A binder for this HPr family phosphocarrier protein from Propionibacteriaceae had two kinds of chemistry to satisfy at once. One helix at the site presented glutamates and other polar side chains, which are costly to bury without a partner. Beside it lay an alanine-rich helix and a hydrophobic tail, which offered mostly nonpolar surface. The binder was a nanobody, and its residues are numbered sequentially along the chain.

Target sequence: MMSRTVVVADPQGVHAMLVHELCQTADEYSSSVWILTQGNRSSLARAVELLALGIRSGTPVKVVADGIDEAEALAAVCALLEFAP

Starting nanobody: QVQLVESGGGLVQAGDSLRLSCAASGRTDGILRVAWFRQAPGKEREFVAAINPKGGFIYYADSVRGRFTISKDNAKNTVNLRMNSLKSEDTAIYYCAAWVLGYDDSLGEFVVNEYWGQGTQVTVSS

Predicted starting complex, target first:
């Protein structure tokens, strides 16, 4: 199990399109991936729950990946959260 | 390592179309995103369009939405930018960039590296 804290870079926060991209990217890995922020947790297997967190731009979030490809999954998901289009 | 080569730039008139191509070579299986940026003289570099090659997610800057189309050509392993209805404001050097997942031996961890092409000039005359 590996984790990393990143700051959400997208000016619109973790909005619906980013939620869909995060969840689809995580699904490409066999590892389980979830986000912890402000005392809340959401799995990247559950897009509606992730969107409901209302994560804003500049929010620190902890990404956790657990599985055989956890290092790759963690790096990929963290990179998406750090992109600023 | 990844190398990116842009092509397809040139001089055109307002209203014309151009197609830019970004050819990726090297260790390309870890590419998470390919994007086009542009920089006009005296201005900051600005985002144009991006594609996530595996998931097919596509993003556009508002200034190009509806006129530009980003796509991936799997047969040629290129990411293309079709630019329609070109305006003088589109005059810039266009850069291709990629974010690539890979293992960094010196850090002992997986990282995402950023690679840039050399750029291709697009000039739109009135």
């Amino acid at each position: 199990m590996m984790s990393r804290t990143v700051v959400v870079a997208d000016p619109q926060g973790v909005h619906a399109m980013l939620v869909h991209e995060l969840c689809q990217t995580a699904d490409e890995y066999s590892s389980s991936v979830w986000i912890l922020t402000q005392g809340n947790r959401s799995s990247l297997a559950r897009a509606v729950e992730l969107l409901a967190l209302g994560i804003r731009s500049g929010t620190p979030v902890k990404v956790v990946a657990d599985g055989i490809d956890e290092a790759e999954a963690l790096a990929a998901v963290c990179a998406l959260l750090e992109f600023a289009p | 390592q990844v190398q990116l080569v842009e092509s397809g730039g040139g001089l055109v008139q307002a209203g014309d179309s151009l197609r830019l191509s970004c050819a990726a070579s090297g260790r390309t299986d870890g590419i998470l995103r390919v994007a086009w940026f542009r920089q006009a003289p005296g201005k900051e570099r600005e985002f144009v369009a991006a594609i996530n090659p595996k998931g097919g997610f596509i993003y556009y800057a508002d200034s190009v939405r509806g006129r530009f189309t980003i796509s991936k050509d799997n047969a040629k392993n290129t990411v293309n930018l079709r630019m329609n209805s070109l305006k003088s404001e589109d005059t810039a050097i266009y850069y291709c960039a990629a974010w690539v997942l890979g293992y960094d031996d010196s850090l002992g961890e997986f990282v995402v590296n950023e690679y840039w092409g050399q750029g291709t000039q697009v000039t739109v005359s009135s």

Every structure here was computed, and every verdict on binding came from assessing those predicted interfaces, with nothing measured.

In the starting model, the nanobody's R33, N52 and Y59 converged on target E21, while its F57 lay across target H20, E21 and Q24. Binder R33 and W99 met target F83, and F47 met P85. Binder L32, L101, F110 and V112 covered the target helix bearing A71, E72, A75, A76 and A79. Each mutant was made from, and compared with, the best design up to that point, called the template.

## Y59H

The Y59H mutant was predicted to bind worse. In CDR2, Y59 had rested against target M17 and E21 and hydrogen-bonded to E21, whereas histidine touched P85 instead. The nanobody shifted, picking up some contacts but losing the salt bridge from its R33 to E21. Histidine was probably too short to replace the tyrosine hydroxyl.

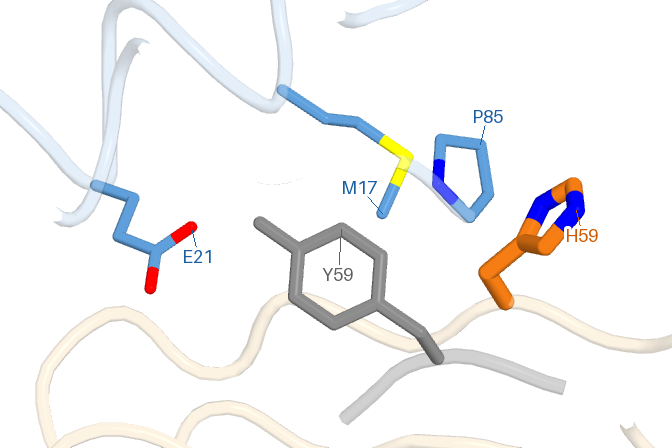
Y59H near target M17, E21 and P85, with the old side chain in gray, the new one in orange and target residues in blue. In every panel, a dashed line is a polar contact in that particular model; some don't hold up in repeat predictions, and the text doesn't count them.

## K54S

With K54S, the nanobody was expected to be a far weaker binder. This CDR2 lysine had only grazed target E28, yet the serine mutant could not be placed on the target with confidence. A long, positive side chain may have suited the acidic neighborhood, though so faint a contact hardly explained the size of the drop.

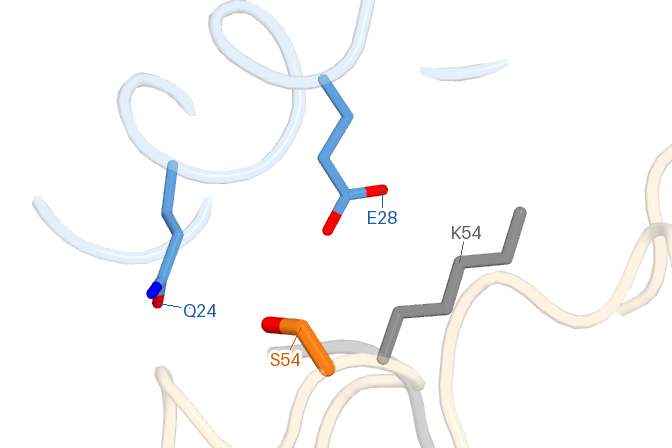
K54S beside target Q24 and E28.

## I58P

Predicted binding was much worse for I58P. Binder I58, in CDR2, had only brushed target M17, but the mutant had no reliable docking position. Proline restricts the backbone and lacks an amide hydrogen, so it may have distorted the segment carrying the neighboring F57 and Y59.

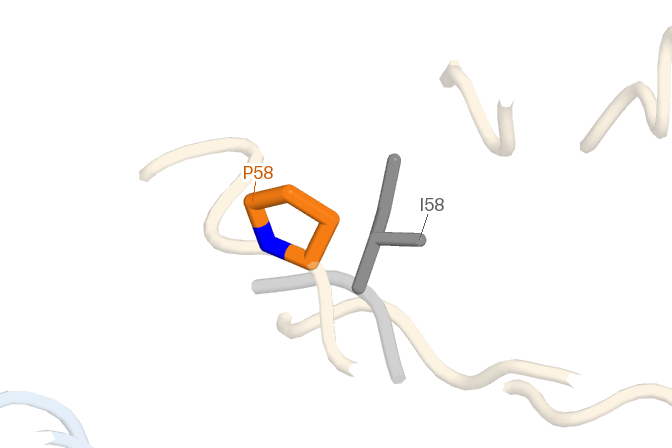
I58P, with no target residue close enough to be drawn.

## E114Q

E114Q was predicted to bind far better, and it became the template. Neither side chain at this CDR3 position touched the target consistently, so the contacts did not explain the gain. Removing a negative charge might have eased repulsion from the acidic site or changed how the loop sat.

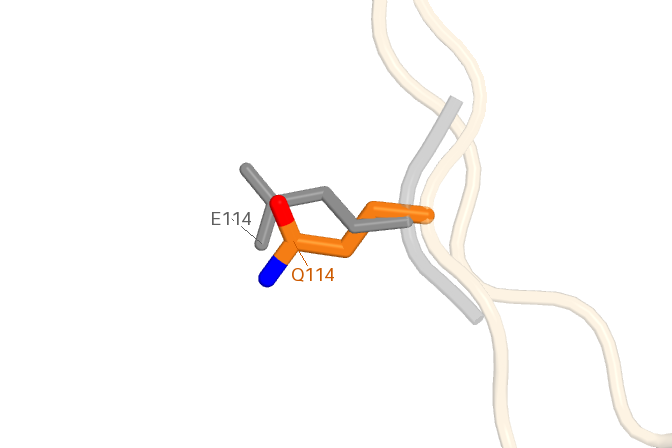
E114Q, with no target residue near enough to show.

## D29S

Adding D29S left predicted binding about the same, and the mutation was not kept. This CDR1 position made no lasting target contact as aspartate or serine. Like E114Q, it removed a negative charge, which suggested that overall charge alone did not account for the earlier gain.

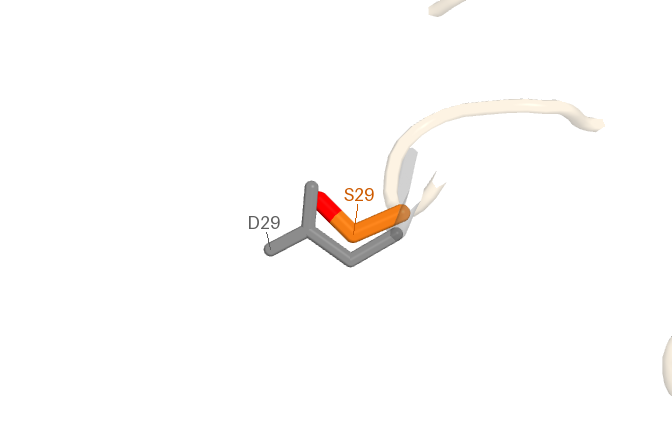
D29S, with no target residue within drawing range.

## F57H

The F57H mutant was expected to be a much weaker binder. The CDR2 phenylalanine had spanned target H20, E21 and Q24, while histidine settled against M17 alone. Binder R33 also lost its salt bridge to E21, and Y59 came away from M17. A smaller, more polar ring seemed a poor cover for the carbon-rich parts of these helix side chains.

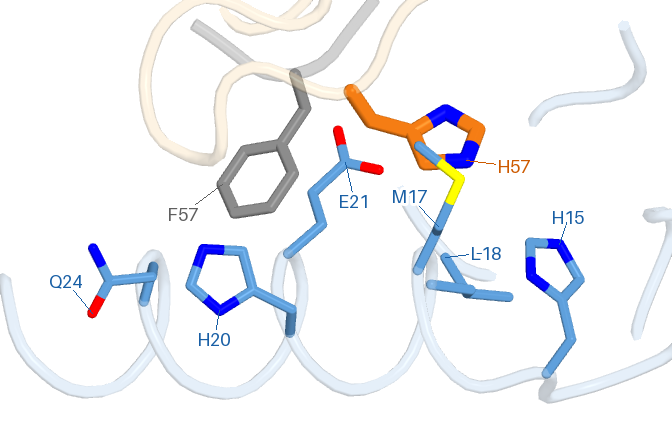
F57H among target H15, M17, L18, H20, E21 and Q24.

## R33I

R33I was predicted to bind far worse. Arginine at this CDR1 position had done two jobs, forming a salt bridge with target E21 and leaning on F83. With isoleucine, no trustworthy complex emerged. A short, branched hydrocarbon cannot donate a hydrogen bond, which probably left the glutamate short of a partner.

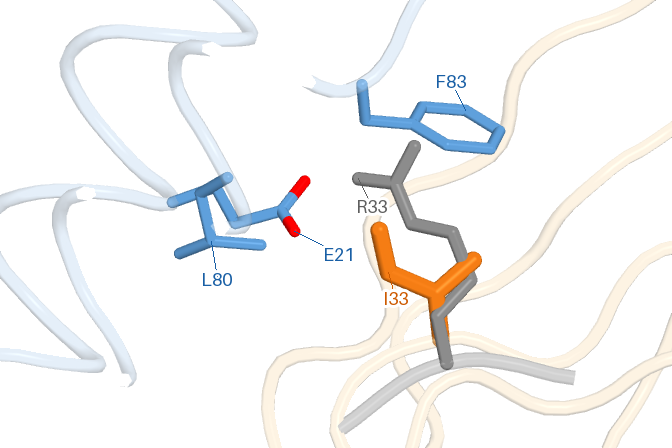
R33I near target E21, L80 and F83.

## I58P with Q114 in place

On the E114Q template, I58P was again predicted to bind much worse. This time there was a model to inspect, and proline skimmed target M17 just as isoleucine had. The losses fell nearby: binder N52 gave up its hydrogen bond to E21, and F57 left E21 and Q24, although Y59 reached H15. That pattern supported the idea of a disturbed CDR2 backbone.

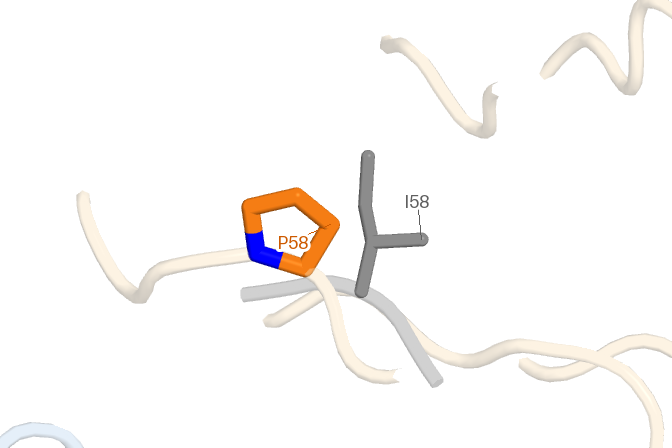
I58P on the E114Q template, with no target residue close enough to be drawn.

## V112F

V112F gave what was expected to be a far weaker binder. The CDR3 valine had sat against target A75 and A79, and the phenylalanine mutant lacked a dependable binding orientation. Alanines let a partner come close to the helix backbone, so there was probably too little room for a rigid ring.

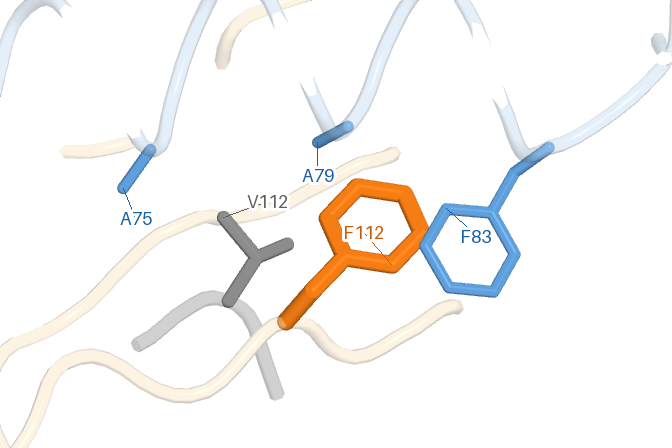
V112F facing target A75, A79 and F83.

## N52L

Binding was predicted to be much worse with N52L. The CDR2 asparagine had both touched target E21 and hydrogen-bonded to it. Leucine, similar in size but nonpolar, kept only the touch. Binder F37 gained contact with target P85, but R33 slipped off F83. Placing hydrocarbon against a carboxylate in exchange for a hydrogen bond was a likely cost.

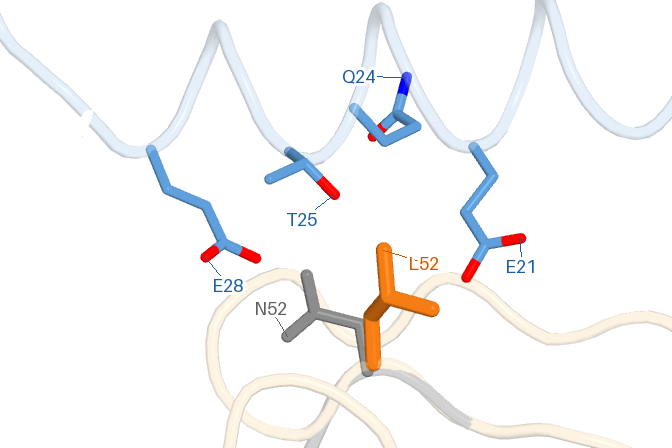
N52L near target E21, Q24, T25 and E28, with the old binder laid onto the new pose.

## N52R

N52R was also predicted to bind far worse. Arginine looked attractive locally, replacing the asparagine's hydrogen bond with salt bridges to target E21 and E28 and a hydrogen bond to T25. However, binder R33 again left F83 as F37 met P85, and F57 lost Q24. Together with N52L, this suggested that the position needed a side chain both compact and polar.

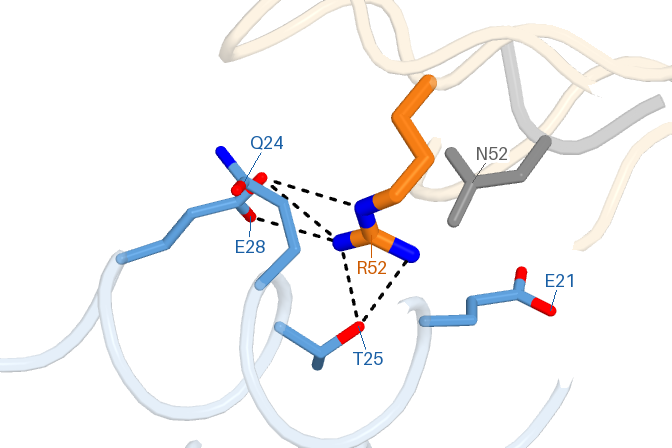
N52R alongside target E21, Q24, T25 and E28.

## F57Y

The F57Y mutant was expected to be a weaker binder. Tyrosine hydrogen-bonded to target D10 and lay against H15, M17 and E21, abandoning H20 and Q24 as the nanobody moved. Target E21 now bonded to the backbone of binder G55 and G56, losing its links to R33 and N52. As with histidine, a more polar ring seemed to favor another resting place at the expense of the original network.

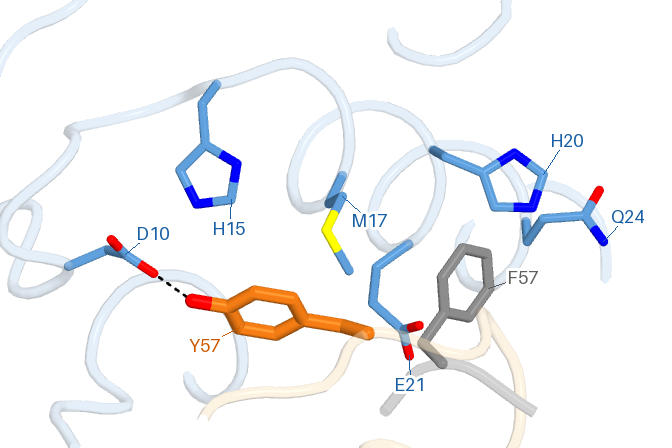
F57Y among target D10, H15, M17, H20, E21 and Q24.

## G55L

G55L was predicted to bind better and joined E114Q in the template. The CDR2 glycine had scarcely reached target Q24, whereas leucine lay across Q24, T25 and E28. Even polar residues offer methylene and methyl groups to pack against. Covering them apparently outweighed the loss of contact between binder L101 and target E72.

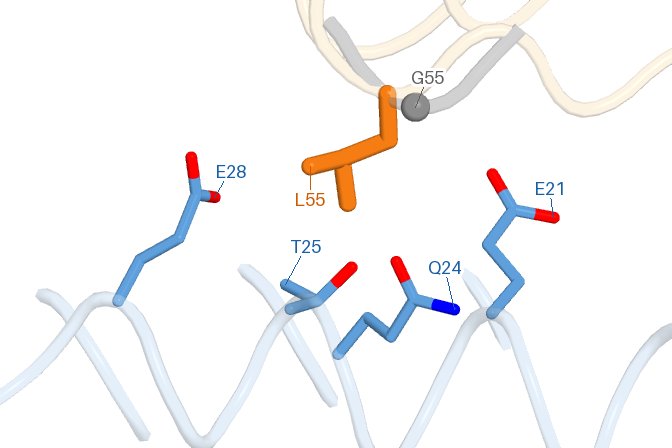
G55L beside target E21, Q24, T25 and E28.

## K54R

Little change in binding was predicted for K54R, so lysine stayed. In this template, binder K54 rested on target E28 and formed a salt bridge with it, and arginine did the same. Set beside the earlier serine mutant, this suggested that either long, positive side chain would serve.

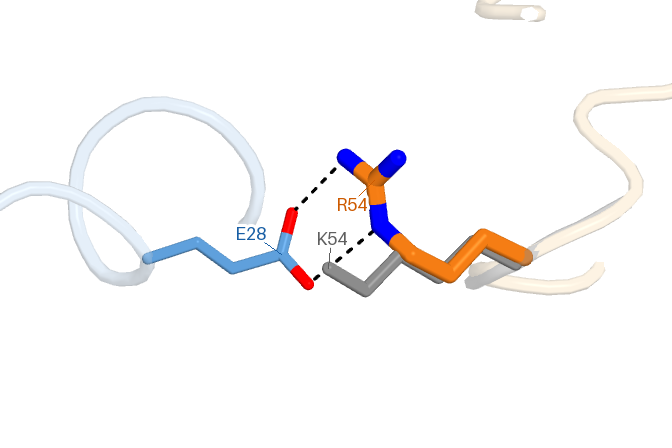
K54R next to target E28.

## V112L

V112L was expected to bind about as well as the template and was not carried forward. Leucine touched target A79, as valine did in this template. Elsewhere gains and losses appeared to cancel: binder L101 picked up A75 and A76 and L32 moved from A76 to F83, while R33 lost its salt bridge and F47 left F83. The position seemed to accept a slightly larger aliphatic group, though not the earlier aromatic ring.

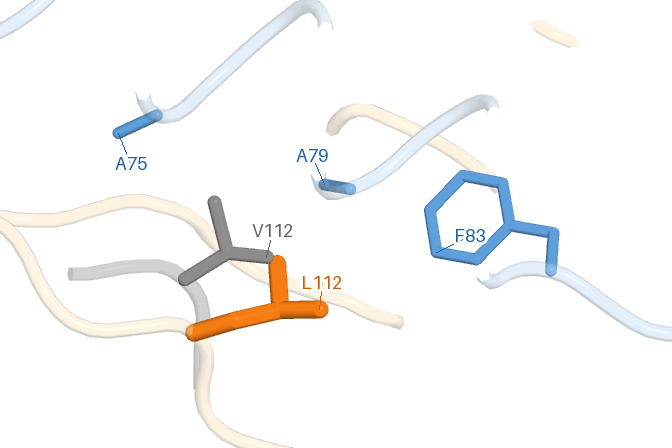
V112L facing target A75, A79 and F83.

## L101F

The prediction for L101F was much worse binding. The CDR3 leucine had hovered at the edge of target Y29, E72, A75 and A76, and phenylalanine pressed onto the last three. Meanwhile, binder L32 lost A76 and L55 lost E28. The ring may have acted as a wedge, improving its own packing while lifting other parts of the nanobody away.

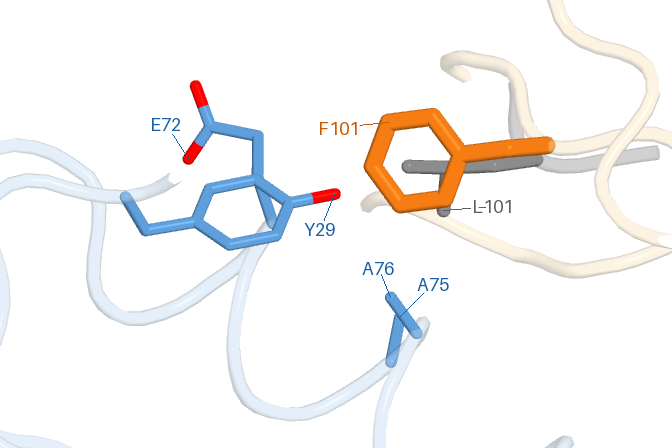
L101F near target Y29, E72, A75 and A76.

## R33Y

R33Y was predicted to bind much like the template, which stayed as it was. Tyrosine traded the salt bridge to target E21 for a hydrogen bond, and its ring lay against E21, L80 and F83. Binder A50, Y59 and L101 gained contacts, while L55 lost E28. Unlike isoleucine, tyrosine offered both reach and a donor, so a positive charge appeared dispensable when those were supplied along with good packing.

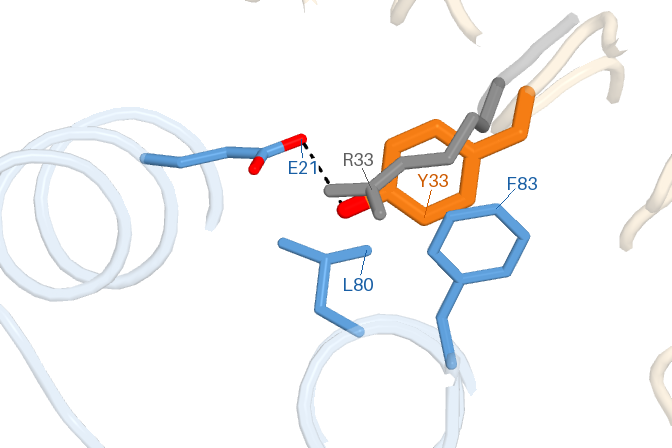
R33Y among target E21, L80 and F83.

## F110L

With F110L, the nanobody was expected to be a weaker binder. Both side chains at this CDR3 position rested on target A71 and E72, and binder A50 even gained contact with F83, so the contacts did not account for the decline. The broad, flat ring may simply have covered the helix more fully.

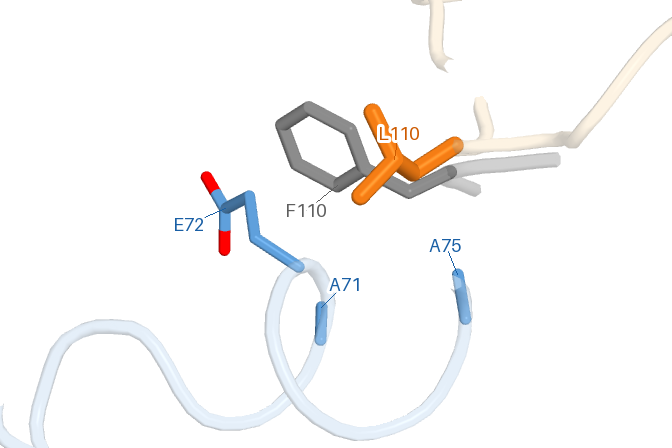
F110L against target A71, E72 and A75.

## R33K

The R33K mutant was predicted to bind better and became the template. Lysine preserved the salt bridge to target E21 and the contact with F83. In addition, binder A50 met F83 and L101 regained E72. Both gains had also appeared with R33Y, so the advantage may have come from combining a closer fit with a retained charge.

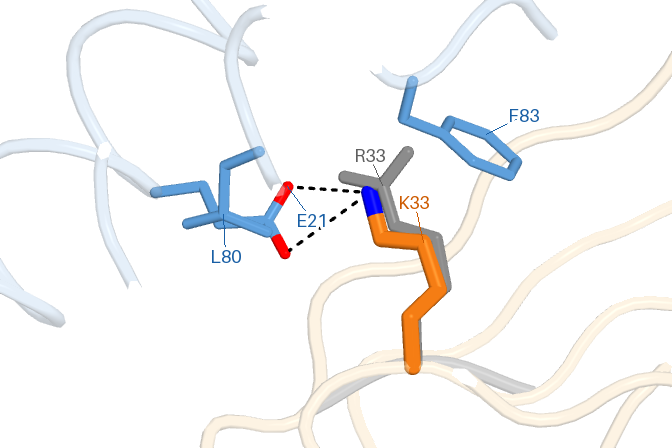
R33K near target E21, L80 and F83.

## The resulting design

The best design overall was R33K+G55L+E114Q. It had a confidently modelled interface and was predicted to bind far better than the starting nanobody.

Final sequence: QVQLVESGGGLVQAGDSLRLSCAASGRTDGILKVAWFRQAPGKEREFVAAINPKLGFIYYADSVRGRFTISKDNAKNTVNLRMNSLKSEDTAIYYCAAWVLGYDDSLGEFVVNQYWGQGTQVTVSS

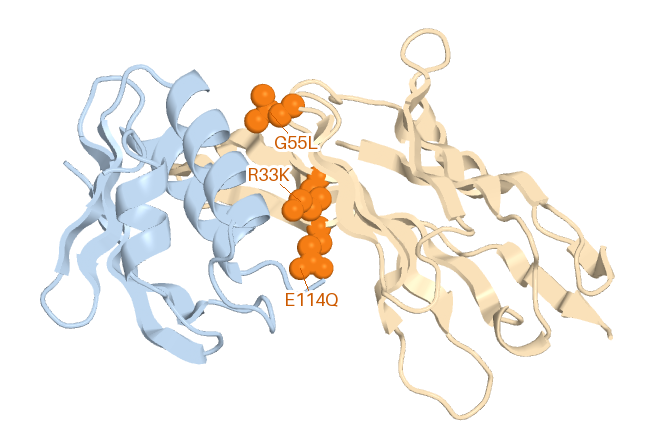
The whole final complex, with the target in pale blue, the binder in pale orange and the side chains that differ from the start as orange spheres.

## What the target wanted

The predictions favored a well-fitted set of donors around target E21. Binder position 33 needed reach and hydrogen bonding, with lysine preferred and arginine or tyrosine workable. Position 52 suited compact asparagine, and 59 suited tyrosine. Along the same target helix, the models favored phenylalanine at binder 57, leucine at 55 to cover Q24, T25 and E28, and lysine or arginine at 54 to pair with E28.

On the nonpolar side, binder K33, A35, F47, A50 and W99 surrounded target F83 in the final model. The alanine-rich helix favored moderate aliphatic side chains, leucine at binder 101 and valine or leucine at 112, while phenylalanine was preferred at 110. Away from the contacts, glutamine was favored over glutamate at 114, for reasons that remained unclear.

The changes to avoid, according to the predictions, were proline at 58, phenylalanine at 101 or 112, more polar rings at 57, leucine or arginine at 52, and shortening 33 to isoleucine or 54 to serine. New contacts at a mutated residue were no guarantee of better predicted binding, since they often came at the cost of the fit elsewhere.